The surface this binder covers is a long strip of helices on a bacterial type III secretion system needle protein. One end is rich in methionine and leucine, while the other mixes aromatic rings with charged and polar side chains.

The target sequence: MNIGNKAPGLDLGSMFQTGVNSIGDKGKELQARMENLMSQDQVSPEDMMQIQFEMGQYNAALEALSSVTKSMTDMLKSLSQRTG

The starting design, a 72-residue minibinder with two helices: SEEEIDEFDDIDSFVANFAKAALDKAKELVANGEPEVAKIAKELERQYKKTKKYRKQYRKAAKKLKKILRAN

Folding the sequences together gives this model.
Amino acid sequence: MNIGNKAPGLDLGSMFQTGVNSIGDKGKELQARMENLMSQDQVSPEDMMQIQFEMGQYNAALEALSSVTKSMTDMLKSLSQRTG
Amino acid sequence: SEEEIDEFDDIDSFVANFAKAALDKAKELVANGEPEVAKIAKELERQYKKTKKYRKQYRKAAKKLKKILRAN
């Protein structure tokens, strides 16, 4: 029984999980690379510029995911209270 | 390294698509008689516009960074 067209809530849950996994994996990668750079005697300005750029974008992506997730939770709470 | 920069563009695109999907769901609920969701839909629209703005700014910064990396 396939009702995928009429279950957009399942799509949102799947998208959330994909987002958490993708951003989380990138965060672990950036952390490992930052630790590697910090262990070196000298770090090139280009490497420092790139890691700072990527950390900034990681933080922005995480903030955006959190904000949308909060709105999604508020939406679910609104629906639950109405039916409850 | 340029690949890593491109990977963030994919993540930013996904986050924007996620915001759009949540906004579309909220608009659907408002249209189906859930007026309490209207405030949430307005917030989701703001978030969606913000994610698009960040992605545009990111692409400009990424182009500049790639130019620096290629010069070396």
């Amino acid at each position: 029984m396939n009702i995928g067209n009429k279950a957009p809530g399942l799509d949102l849950g799947s998208m959330f999980q994909t987002g958490v996994n993708s951003i989380g994996d990138k965060g672990k990668e950036l952390q490992a690379r930052m630790e590697n750079l910090m262990s070196q005697d000298q770090v090139s300005p280009e490497d420092m510029m790139q890691i700072q750029f990527e950390m900034g974008q990681y933080n922005a992506a995480l903030e955006a995911l959190s904000s949308v997730t909060k709105s999604m939770t508020d939406m679910l709470k609104s629906l639950s209270q109405r039916t409850g | 390294s340029e690949e890593e920069i491109d990977e963030f563009d994919d993540i930013d695109s996904f986050v924007a698509n996620f915001a759009k999907a949540a906004l579309d769901k909220a608009k659907e609920l408002v249209a189906n008689g859930e007026p309490e969701v209207a405030k949430i839909a307005k917030e989701l629209e703001r978030q969606y516009k913000k994610t698009k703005k960040y992605r545009k700014q990111y692409r400009k910064a990424a182009k500049k960074l790639k130019k620096i990396l290629r010069a070396n």

Every structure and binding outcome here is a computed prediction, and none has been measured in an assay. Each variant is made from the best design so far, called the template, and is compared with it.

The first variant carries Asn72Tyr, and it is predicted to underperform the template. Asn72, at the binder's C-terminal tip, rests against the target's Glu46 and hydrogen bonds to it. A tyrosine ring may be too bulky to take over from the small amide, but the variant has no reliable placement on the target, so its new contacts are unknown. Asn72 stays.

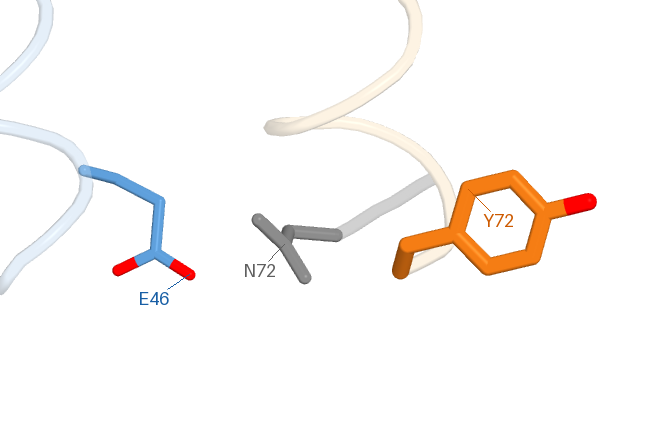
Asn72Tyr is overlaid on the template's pose, with the old side chain in gray, the new one in orange and the target's Glu46 in blue. These views use one predicted model apiece and draw its polar contacts as dashes; a bond that most other predictions lack is treated as absent in the text.

All told, the Leu69Ser variant is expected to bind more weakly. Leu69, late in the binder's second helix, only grazes the target's Gln50, and the serine version cannot be placed with confidence, so contacts explain little. Serine may support the helix less well, or leave nearby binder side chains without a packing partner.

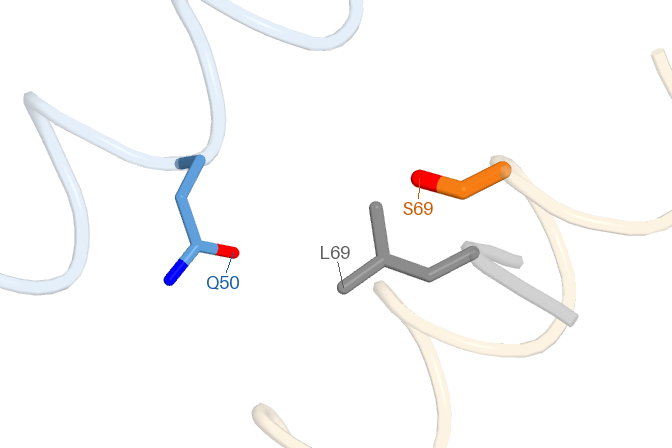
Leu69Ser is shown beside the target's Gln50.

With Ala22Ile, the prediction is worse binding. Ala22 sits in the binder's first helix, just within reach of the target's Leu12, Val68 and Met75. Those greasy neighbors might seem to welcome a larger side chain, yet the variant settles into no convincing pose. Isoleucine branches close to the backbone and may crowd a spot where the helices need to lie close.

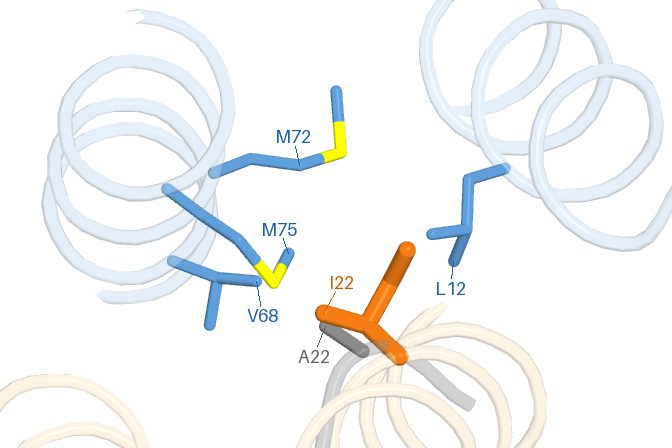
Ala22Ile is overlaid on the template's pose among the target's Leu12, Val68, Met72 and Met75.

Together, Ala21Leu, Leu44Phe and Lys50Arg push predicted binding downward. In the template, Ala21 touches the target's Met15, Leu44 lies against its Ser71, and Lys50 forms a salt bridge with its Glu63. Arginine keeps the positive charge, but every replacement adds bulk, so crowding is plausible. The new pose is uncertain, and no single mutation can take the blame.

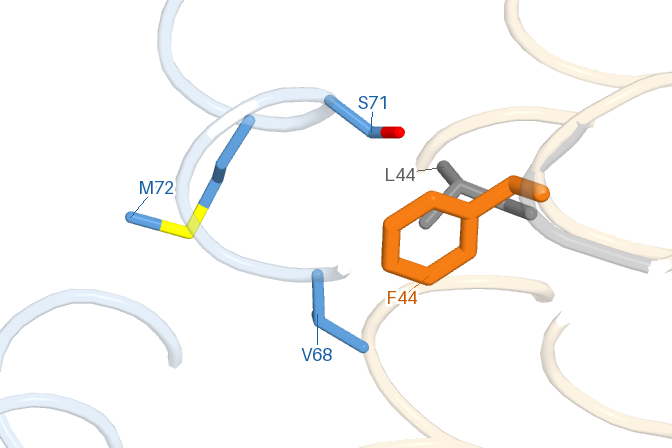
Leu44Phe is overlaid on the template's pose near the target's Val68, Ser71 and Met72.

Assessed on its own, Leu44Arg falls far short of the template in the prediction. Leu44 lies in the second helix, against the target's small, uncharged Ser71. Arginine probably brings a charge into a snug space with nothing to balance it, though there is no trustworthy pose to confirm this. The template keeps its leucine.

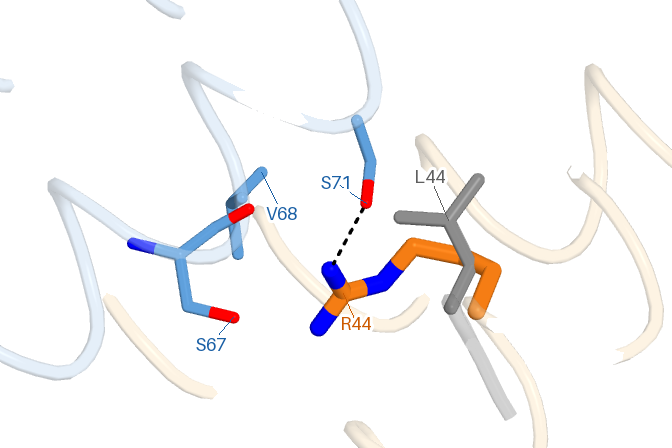
Leu44Arg is shown with the target's Ser67, Val68 and Ser71.

The Phe8Asp variant is computed to bind more weakly. Phe8, in the first helix, nestles among the target's Lys26, Leu30, Glu54, Gln57 and Tyr58. Even charged residues have carbon stems that a ring can lean on. Aspartate gives up that broad surface and could be repelled by Glu54, although where this variant sits is unclear.

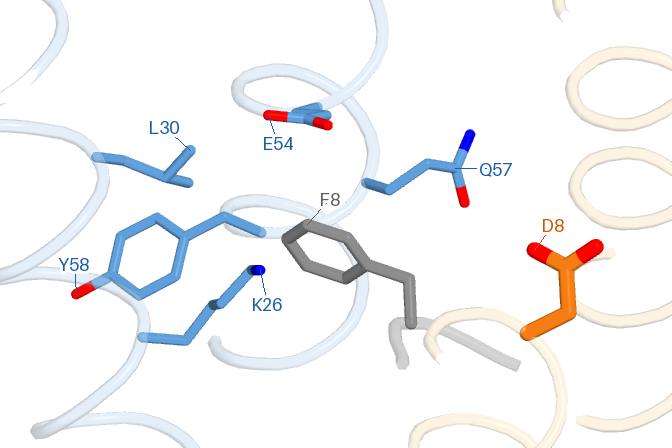
Phe8Asp is overlaid on the template's pose among the target's Lys26, Leu30, Glu54, Gln57 and Tyr58.

Here's the deal with Leu69Ala: it is predicted to bind worse. The leucine's faint contact with the target's Gln50 hardly explains that, and the variant offers no dependable contacts to compare. Alanine is a good helix former, so with serine also losing here, the leucine's nonpolar bulk looks more important than helix preference alone.

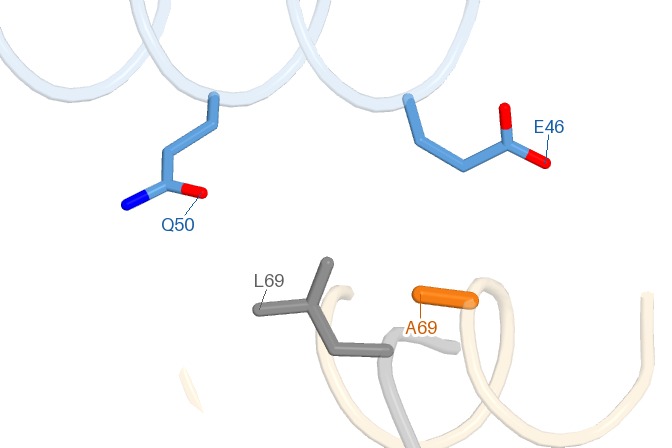
Leu69Ala is overlaid on the template's pose near the target's Glu46 and Gln50.

Combining Glu28Val, Ile40Val and Asn72Arg sends modelled binding down. The binder's Glu28 has no steady partner on the target, Ile40 fits against the target's Ser71, Asp74 and Met75, and Asn72 bonds to its Glu46. A shorter valine at 40 could loosen the fit, while arginine could in principle pair with Glu46. Without a reliable pose or separate variants, the effects cannot be untangled.

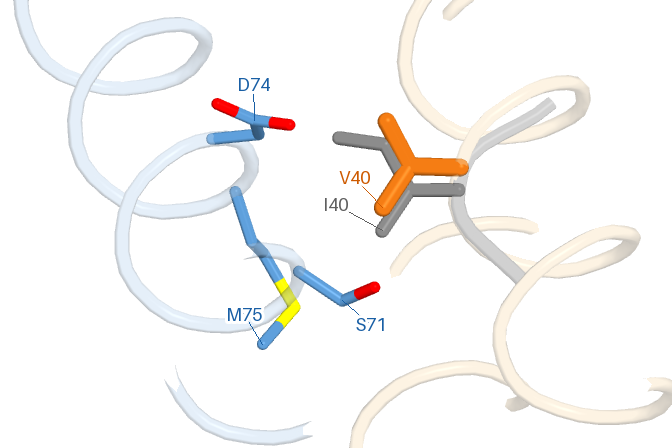
Ile40Val is overlaid on the template's pose against the target's Ser71, Asp74 and Met75.

Phe8Lys is predicted to underperform the template, which is still the starting design. Lysine might reach the target's Glu54, but it would also approach the like-charged Lys26, and no clear pose emerges. Since either charge loses at this position, the missing aromatic ring is the likeliest common cause.

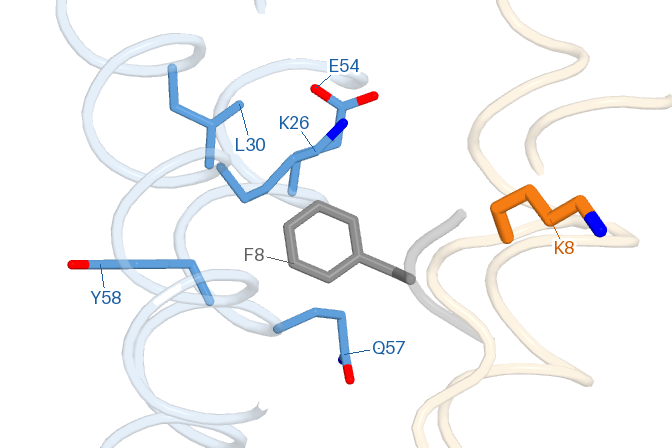
Phe8Lys is overlaid on the template's pose amid the target's Lys26, Leu30, Glu54, Gln57 and Tyr58.

All told, the Phe8Trp variant is expected to bind far more strongly. Tryptophan keeps the packing against the target's Lys26, Glu54, Gln57 and Tyr58, gives up Leu30, and adds a hydrogen bond to Glu54. A broad ring with an NH donor seems well suited to this partly polar pocket. Elsewhere, the binder's Ser1 loses a hydrogen bond to the target's Gln50, and its Glu4 no longer sits close to the target's Glu29. This variant becomes the template.

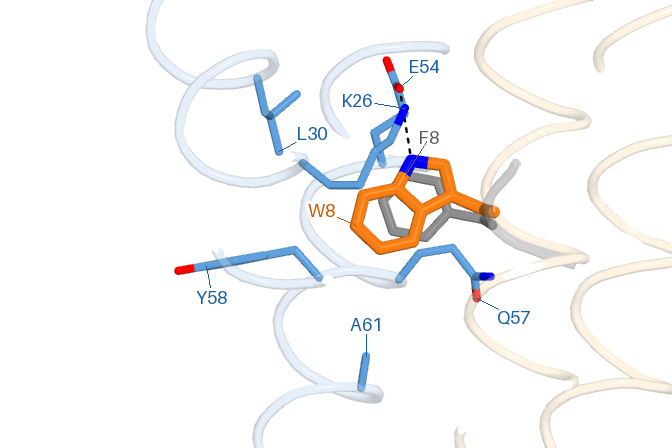
Phe8Trp is shown among the target's Lys26, Leu30, Glu54, Gln57, Tyr58 and Ala61.

For Ile5Met, Glu7Lys and Ala21Met together, the prediction is far worse binding. In the template, Ile5 lies against the target's Gln50 and Phe53, Glu7 pairs with its Lys26, and Ala21 meets its Met15. Reversing the charge would break that salt bridge, and the methionines may fit poorly. The variant cannot be positioned with any certainty, and each mutation's share is unknown. None is kept.

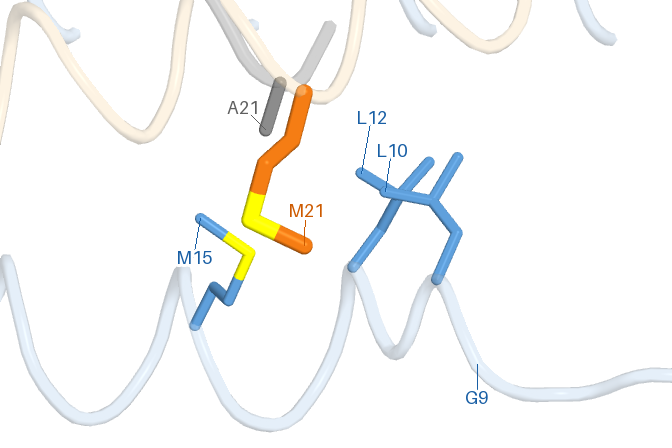
Ala21Met is shown near the target's Gly9, Leu10, Leu12 and Met15.

Basically, Glu7Arg pushes predicted binding downward. Glu7, in the first helix, forms a salt bridge with the target's Lys26 while sitting near its negatively charged Glu29. Arginine removes that repulsion, but it loses the bridge and puts a positive charge beside Lys26. The lysine appears to be the neighbor that matters more, and Glu7 stays.

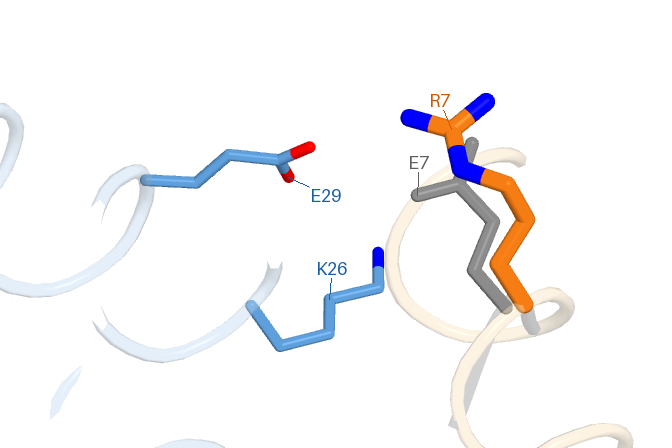
Glu7Arg is shown with the target's Lys26 and Glu29.

With Ala61Ser, the binder outperforms the template in the prediction. Both side chains lie against the target's Phe53 from the second helix, so the local contact does not explain the gain. Farther along, the binder's Tyr54 now packs against the target's Ala60, which may reflect a small shift in how the helix sits. Ser61 joins Trp8 in the template.

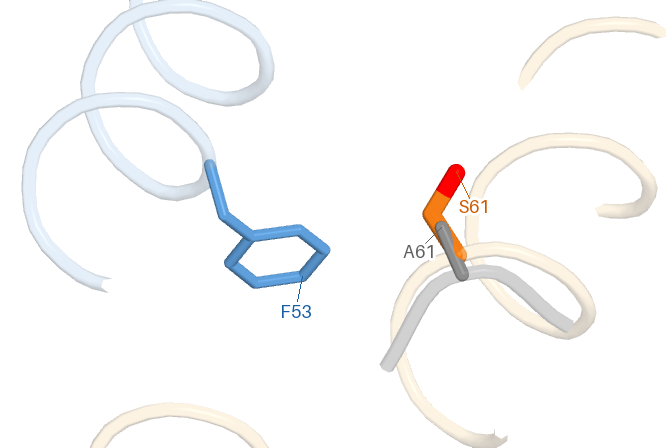
Ala61Ser is shown against the target's Phe53.

The Asn17Leu variant is computed to bind about as strongly as the template. Asn17, in the first helix, only brushes the target's Met15, and leucine does the same. A greasier side chain presumably earns little when it buries so little. Asn17 remains.

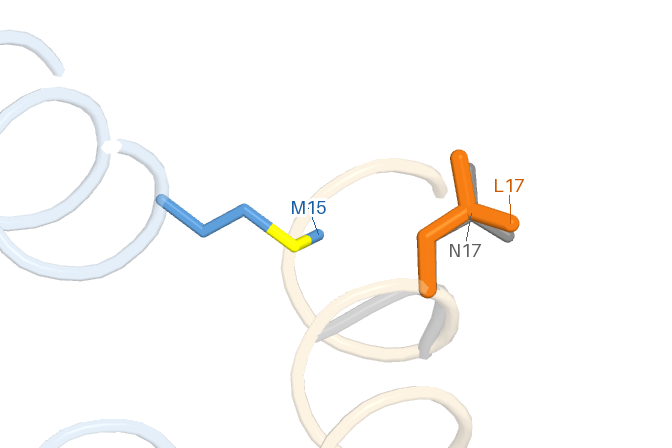
Asn17Leu is shown beside the target's Met15.

Here's how Glu4Ser, Asp12Tyr and Leu29Phe fare together: the variant is predicted to bind better. Glu4 has a salt bridge to the target's Arg33 and a hydrogen bond to its Gln50, but lies near the like-charged Glu54. Ser4 trades these for hydrogen bonds to the target's Lys26, Arg33 and Glu54, suggesting that a neutral hydroxyl suits a patch of mixed charge.

Tyr12 keeps the aspartate's hydrogen bond to the target's Gln57 and adds packing against its Ala60 and Ala61. Phe29 covers the target's Met75 and Leu79, as leucine does. The binder's Val15 and Val37 also pick up contacts with the target's Ala64 and Leu79, respectively. The credit belongs to the group, and all three mutations enter the template.

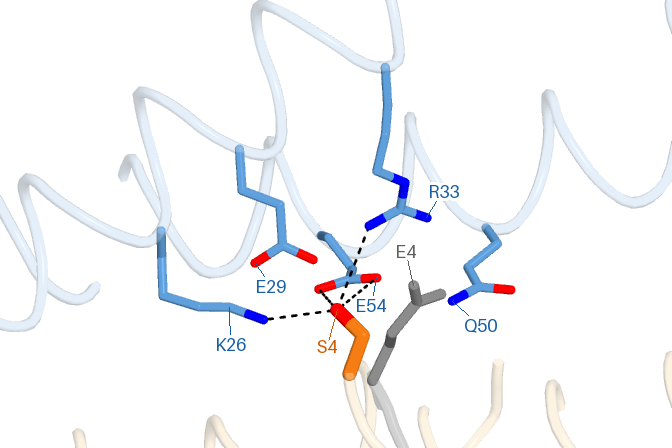
Glu4Ser is shown among the target's Lys26, Glu29, Arg33, Gln50 and Glu54.

Phe14Ser leaves modelled binding about where it is. Phe14, in the first helix, covers the target's Met15, Thr18 and Gly19, whereas serine only skims the latter two. Meanwhile, the binder's Ile11 gains contact with the target's Ser22, and its Leu65 loses contact with the target's Gln50. The contacts do not clearly explain why the ring is so dispensable. The template keeps Phe14.

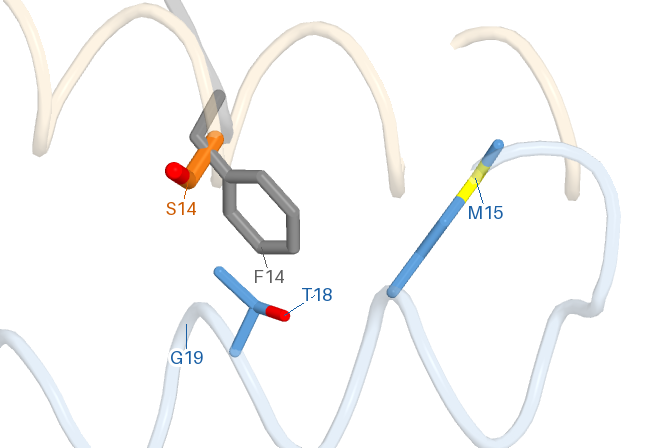
Phe14Ser is shown with the target's Met15, Thr18 and Gly19.

The best design overall carries Glu4Ser, Phe8Trp, Asp12Tyr, Leu29Phe and Ala61Ser. It is predicted to bind far better than the starting design, with a confidently modelled interface.

Its sequence: SEESIDEWDDIYSFVANFAKAALDKAKEFVANGEPEVAKIAKELERQYKKTKKYRKQYRKSAKKLKKILRAN

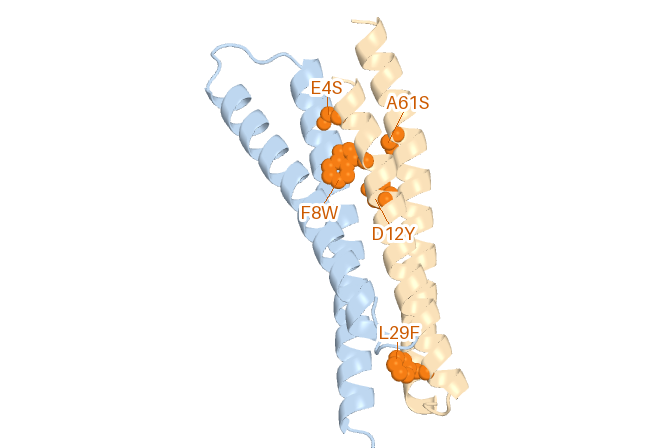
The whole complex shows the target in pale blue and the binder in pale orange, with side chains that differ from the start as orange spheres.

So what does this target want from a binder? The predictions most clearly favor tryptophan at binder position 8, where a large ring can pack among the target's Lys26, Gln57 and Tyr58 and donate a hydrogen bond to its Glu54. They also favor glutamate at 7, opposite the target's Lys26, and serine over alanine at 61. Serine at 4, tyrosine at 12 and phenylalanine at 29 are favored as a set.

Much of the remaining modelled interface is nonpolar. The binder's Phe18, never varied here, sits in a hydrophobic patch that includes the target's Phe16, Leu65 and Met72. Binder residues Phe29, Val37 and Ile40 surround the target's Met75, while Ile5, Tyr58 and Leu65 gather around its Phe53. The binder's Glu34 and Lys50 add salt bridges to the target's Arg82 and Glu63.

The predictions argue against aspartate or lysine at binder position 8, a positive charge at 7 and, especially, arginine in place of leucine at 44. They also disfavor isoleucine at 22, tyrosine at 72 and shrinking the leucine at 69, however light its touch on the target may look.